The starting design was a nanobody of 116 residues, set against a largely helical patch of a YbaB/EbfC DNA-binding family protein from Tomitella. All structures and binding outcomes described here came from computer prediction rather than measurement.

Target sequence: MADQGMTVESGDGMAAAVESAWTQVERLRGCAEQMRAAVGTGSSADGSVEAEVDGLGMPAALRLHEEVRALRGPELGARVVEAFAAASHDLARRHRAVQVELGLA

Starting design: EVKLVESGGGLVQPGGSLRLSCAASGSSSRLPIMGWYRQTPGKQRDLVADIASGGSTLYGDSVKGRFTISRDNTKNTVYLQMNSLKPEDTAVYYCYGLTVGGTDYWGQGTQVTVSS

Co-folded model of the target and the binder:
């Protein structure tokens, strides 16, 4: 019966596993913080409406340029939807870049 | 400052293929995200495909299964293989890059026309 396989390695192996898990948690927290801090921006195709979404994708700003005075309500509504959709796509691009930088994508 | 130079656009018959290339040059070394968008007059730019430096890809629904994006990180170059082209794929195709610092860059665009 051999009992000489019980080494510091099993204790070192557990310590290394805990340290690695903590490092991954820190990376995930850092990613989440940067993603929440990001802002997505976009505009309608004609440039008459600009929008921003926050890092959670919620509407954060809406800017209407002088050109909107010539639009009917349904047309203006369509431009607002275009602008927020563009802002959401911009946010998604920025989120993905953060994930790549932190080794998560 | 990063410059994106596209090539490979042109006229092709329905069912044909084209390969687009885009090389990034400038002071920036590696771009976390590179890809392609396309635009028809009066519409917003739509994602065609992008690829992360780690290799993960994302495709627009209308091109999935027909287009393949790839990149060569050593040349800082992204490629788009477009197969089974349809008239609906007619657009100006823009190379896109996002830097480590969060700045995005766009190429000048290359026309792709799919018609008989």
């Amino acid at each position: 019966m051999a009992d000489q396989g019980m080494t510091v390695e099993s204790g070192d192996g557990m310590a290394a596993a805990v340290e690695s898990a903590w490092t991954q948690v820190e990376r995930l927290r850092g990613c989440a913080e940067q993603m929440r801090a990001a802002v997505g921006t976009g505009s309608s195709a004609d440039g008459s409406v600009e929008a921003e979404v926050d890092g959670l994708g919620m509407p954060a700003a809406l800017r209407l340029h002088e050109e909107v005075r010539a639009l009917r309500g349904p047309e203006l509504g369509a431009r607002v939807v275009e602008a927020f959709a563009a802002a959401s796509h911009d946010l998604a691009r920025r989120h993905r870049a953060v994930q790549v930088e932190l080794g998560l994508a | 400052e990063v410059k994106l130079v596209e090539s490979g656009g042109g006229l092709v018959q329905p069912g044909g293929s084209l390969r687009l290339s885009c090389a990034a040059s400038g002071s920036s070394s590696r771009l976390p995200i590179m890809g392609w968008y396309r635009q028809t007059p009066g519409k917003q730019r739509d994602l065609v495909a992008d690829i992360a430096s780690g290799g993960s890809t994302l495709y627009g629904d209308s091109v999935k299964g027909r287009f393949t994006i790839s990149r060569d990180n050593t040349k800082n170059t992204v490629y788009l293989q477009m197969n089974s082209l349809k008239p609906e794929d007619t657009a100006v195709y823009y190379c896109y890059g996002l830097t480590v610092g969060g700045t995005d860059y766009w190429g000048q665009g290359t026309q792709v026309t799919v018609s008989s």

Residues are numbered sequentially along each chain, without an antibody numbering scheme. In the binder's CDR1, P32 lay against target V100, and I33 against target R96 and A97. In CDR2, D50 formed a salt bridge with target R96, S56 hydrogen-bonded to the same arginine, and A52 met target V100. Framework Y37 and CDR3 Y96 hydrogen-bonded to target R93. Further along CDR3, L98 rested on target R93 and A97, the binder's V100 met target E101, and G102 and D104 held target R94.

Each round made one mutation in the reference, meaning the best design so far, which at first was the starting design.

The first round tried D104R in CDR3, and the variant's predicted interaction lost strength against the reference. The aspartate had formed a salt bridge with target R94, although it also lay near the like-charged target D90. With arginine, the binder could not be placed reliably. Repulsion from R94 probably outweighed any attraction to D90.

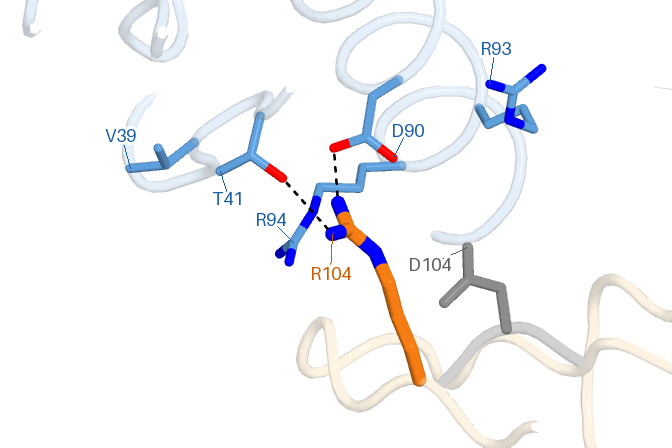
D104R near target D90, R93 and R94, with the old side chain in gray, the new one in orange and target residues in blue. The close-ups each come from a single predicted structure, whose polar contacts are dashed; a bond that most other predictions lack is treated as absent in the text.

Once I33E was made in CDR1, the predicted interaction was undermined. Isoleucine had nestled against target R96 and A97, whereas glutamate left the binding arrangement uncertain. An acid near an arginine can look attractive, but this spot probably needed nonpolar contact with the alanine and the arginine's hydrocarbon stem.

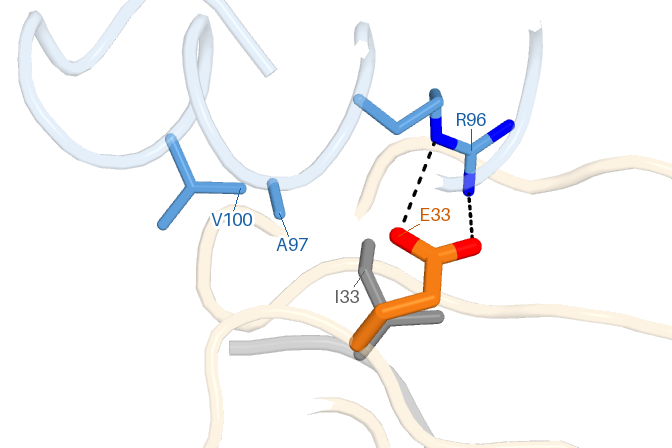
I33E beside target R96, A97 and V100.

The S53T variant, altered in CDR2, was expected to bind about as tightly as the reference. Serine and threonine both only grazed target V100, so the extra methyl group apparently found little to do. Framework Q44 picked up a contact with target A45, but the reference stood.

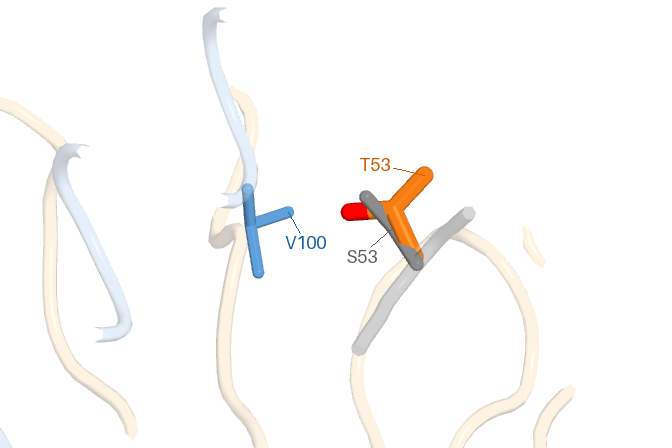
S53T beside target V100.

Relative to the reference, S56W in CDR2 was predicted to bind much the same. Tryptophan leaned on target R96 in place of serine's hydrogen bond. Elsewhere, binder I33 reached target R93 and binder Q44 engaged target A45 and G47, while binder Y96 lost its hydrogen bond to R93. Gains and losses may have cancelled, and the mutation was not kept.

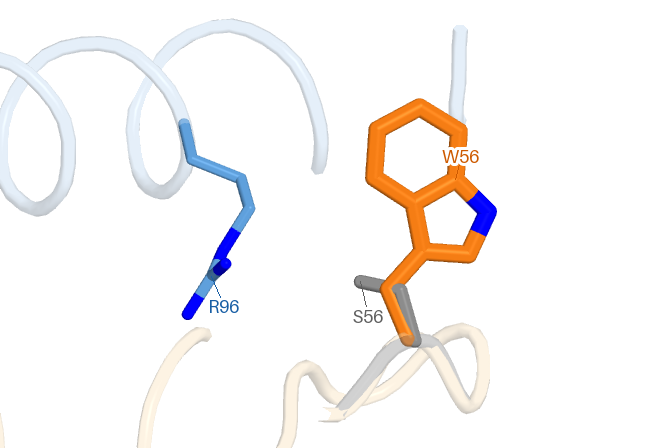
S56W beside target R96, with the old binder superimposed on the new pose.

The V100A mutation in the binder's CDR3 seemed to help predicted binding, and it became the reference. Alanine touched target E101 just as valine had, and binder D104 no longer sat close to target D90. The smaller side chain may have let the loop settle more comfortably, though the contacts did not establish the cause.

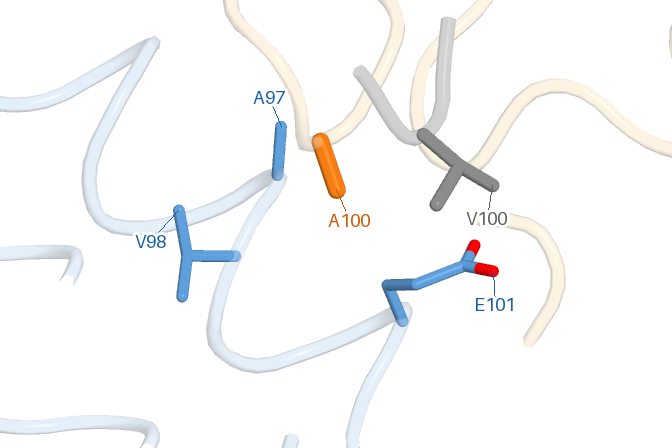
Binder mutation V100A near target A97, V98 and E101, with the old binder superimposed on the new pose.

With D104N, the modelled interaction lost strength against this new reference. The salt bridge to target R94 dwindled to a faint contact. Asparagine is close to aspartate in size but neutral, so this round and D104R together suggested that the negative charge itself mattered.

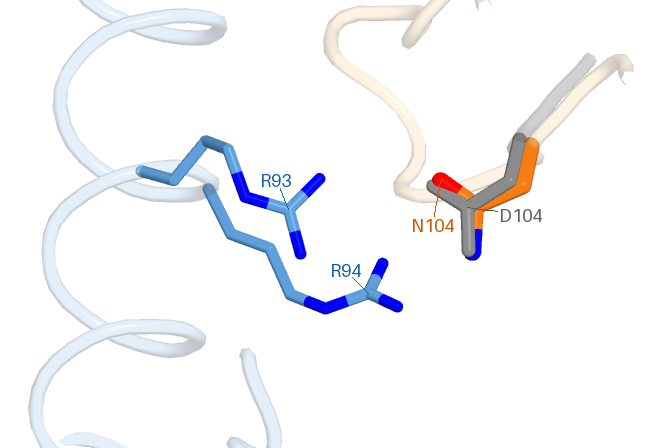
D104N beside target R93 and R94.

Once D50Y was made in CDR2, predicted binding stayed about level. The salt bridge with target R96 gave way to tyrosine resting on target R93, while binder A52 and Y96 lost close contact with target V100 and R93, respectively. An aromatic ring can lie favorably along an arginine, which perhaps made up for the losses. The reference kept its aspartate.

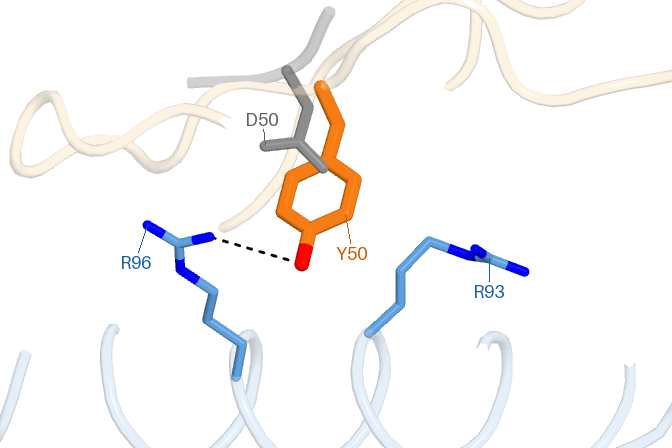
D50Y beside target R93 and R96.

The L58T variant, also in CDR2, was predicted to bind more tightly than the reference and replaced it. Leucine had only brushed target R96, but threonine hydrogen-bonded to it, and binder D50 now formed salt bridges with both R93 and R96. Binder S56 gave up its hydrogen bonding to R96, and A52 eased away from target V100. A small polar side chain seemed to allow a better arrangement around the arginines.

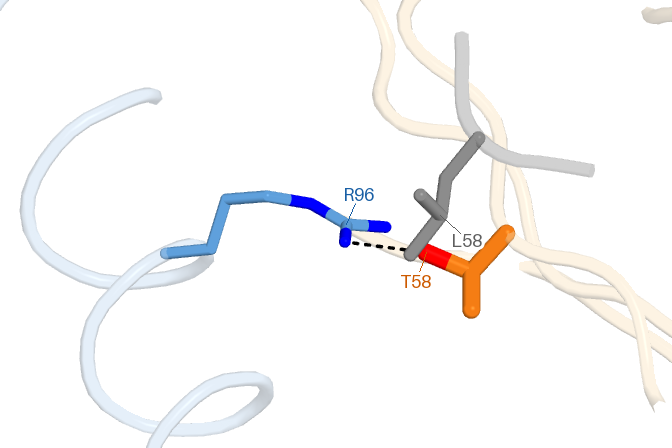
L58T beside target R96.

Relative to the reference, now carrying V100A and L58T, P32R in CDR1 was expected to bind worse. Arginine preserved proline's contacts with target A97 and V100 and even added a salt bridge to target E101, so the contacts did not explain the decline. Losing proline's rigidity may have cost more than an exposed charge pair could repay.

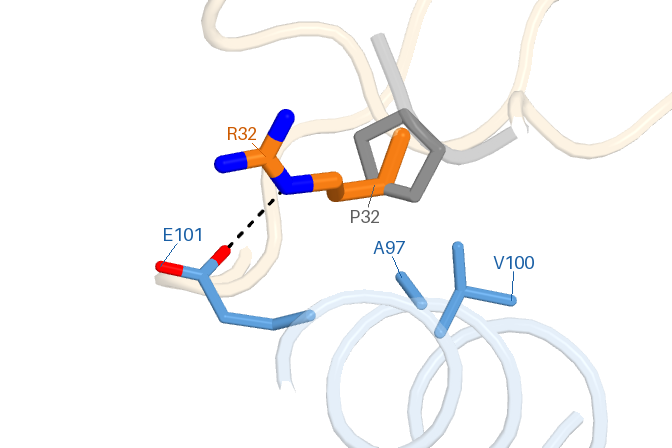
P32R beside target A97, V100 and E101.

The A52Y mutation in CDR2 seemed to hurt predicted binding badly. Alanine had been in slight contact with target R96 and V100, and with tyrosine no dependable arrangement emerged. The ring was probably too large, a reminder that a light contact need not mean spare room.

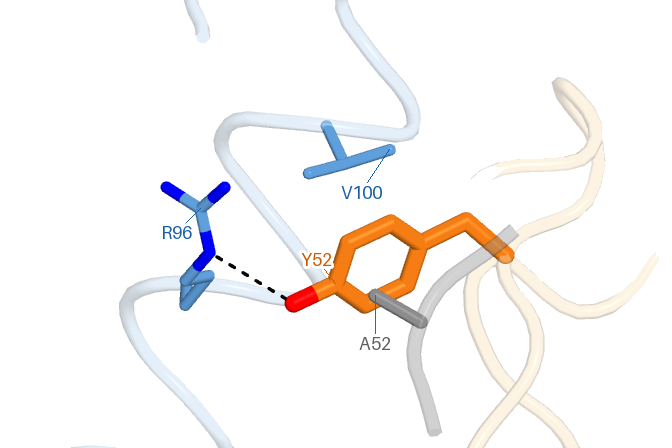
A52Y beside target R96 and V100.

The interaction computed for G102A, in CDR3, was weaker than that of the reference. The backbone hydrogen bond to target R94 survived, leaving no obvious cause among the contacts. Glycine can adopt backbone angles that strain other residues, and the loop may have relied on that freedom.

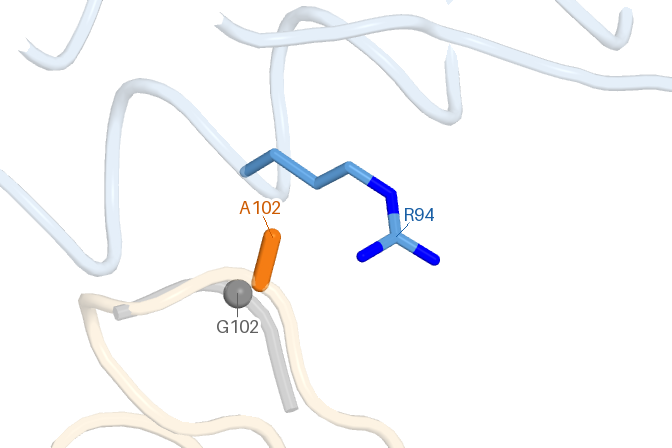
G102A beside target R94.

Once D50R was made, the predicted interaction was severely undermined. Aspartate had paired with target R93 and R96, whereas the arginine variant had no trustworthy placement. Since neutral tyrosine had been tolerated in an earlier reference, the likely problem was a positive charge facing those arginines, more than the loss of the acid alone.

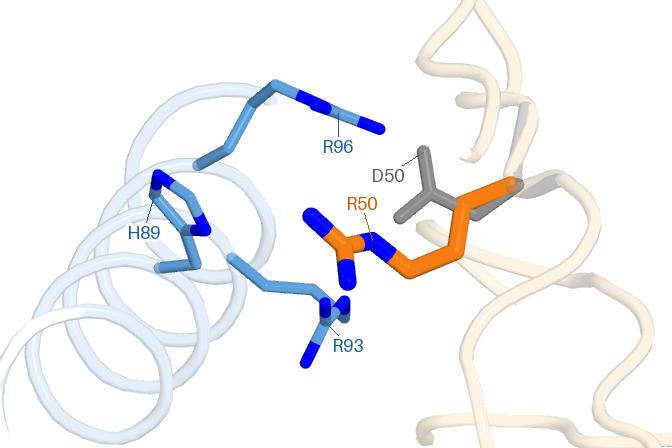
D50R near target H89, R93 and R96, with the variant superimposed on the earlier design's pose.

The I33Y variant was expected to bind far less tightly than the reference. Isoleucine had by now been fitting against target R93, R96 and A97, and tyrosine left the complex poorly defined. Taken with I33E, this pointed to a snug nonpolar site that suited neither a charge nor a bulky ring.

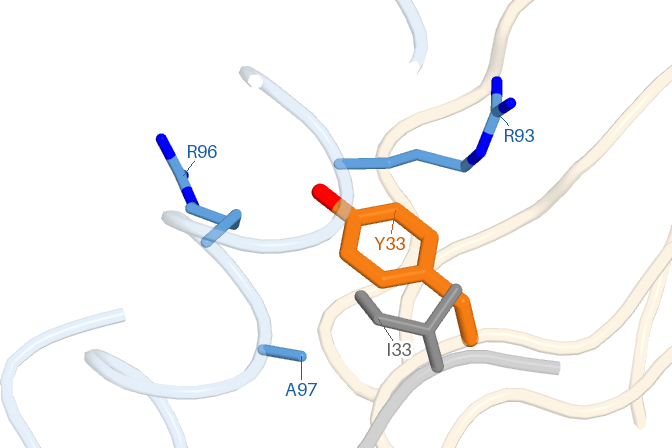
I33Y beside target R93, R96 and A97.

Relative to the reference, L98K in CDR3 was predicted to bind much worse. Leucine had lain against target R93, R94 and A97. The lysine variant took up a different pose, with the new side chain meeting target A37. A positive charge was probably unwelcome where leucine had covered the arginine stems.

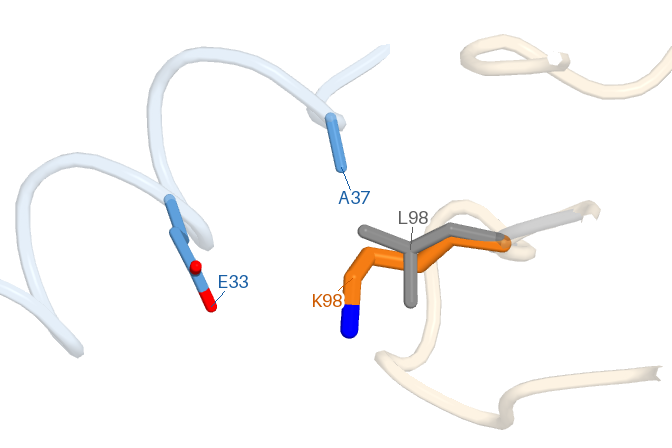
L98K near target E33 and A37, with the old binder superimposed on the new pose.

The G54N mutation in CDR2 seemed to improve predicted binding, and it was carried forward. Glycine had made no consistent contact with the target, and asparagine only skimmed target V100. So small a touch hardly explained the gain, which may have come from an effect on the loop's shape.

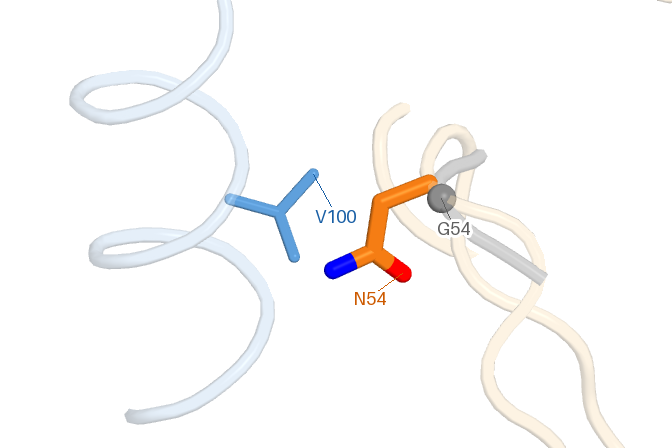
G54N beside target V100.

With G101N in CDR3, the modelled interaction kept roughly the strength of the reference. Both residues made only glancing contact with target Q34, suggesting a tolerant position at the rim. The glycine stayed.

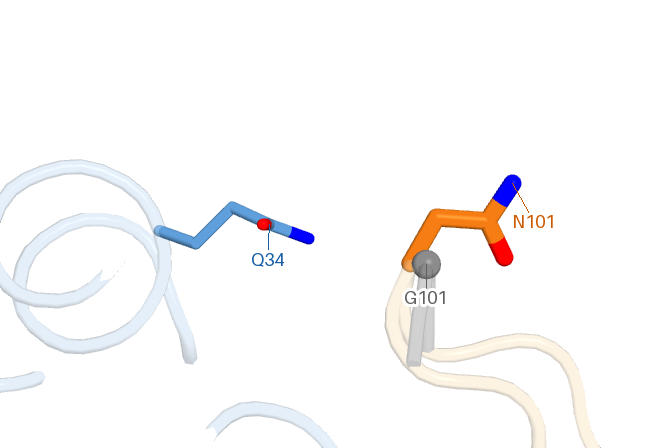
G101N beside target Q34.

The best design overall combined V100A, L58T and G54N. It was predicted to bind far better than the starting design, and its interface was modelled with confidence. Beyond the helix bearing the arginines, the backbone of binder A100 hydrogen-bonded to target Q34, while binder Q44 made a backbone hydrogen bond with target A45 and lay against target G47.

Final design: EVKLVESGGGLVQPGGSLRLSCAASGSSSRLPIMGWYRQTPGKQRDLVADIASNGSTTYGDSVKGRFTISRDNTKNTVYLQMNSLKPEDTAVYYCYGLTAGGTDYWGQGTQVTVSS

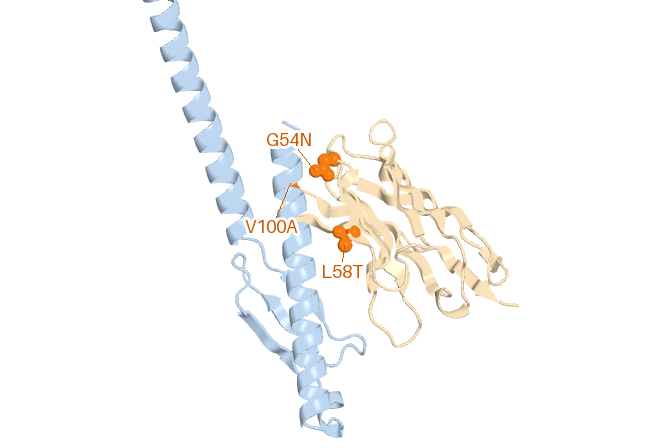
The whole final complex, with the target in pale blue, the binder in pale orange and the side chains that differ from the start as orange spheres.

For this target, the predictions favored a binder built around target R93, R94 and R96 and the nonpolar surface of A97 and V100 beside them. On the binder, that meant an acid at 104 for R94, an acid at 50 for R93 and R96 (though tyrosine was tolerated), and a small hydrogen-bonding threonine at 58. Aliphatic I33 and L98 covered the arginine stems and A97, with Y37 and Y96, both unmutated throughout, meeting R93. The predictions also preferred proline at 32, alanine at 52 and 100, asparagine at 54 and glycine at 102, while positions 53, 56 and 101 were indifferent to the substitutions tried. They argued against positive charge at 32, 50, 98 or 104, an acid at 33, and large rings at 33 or 52.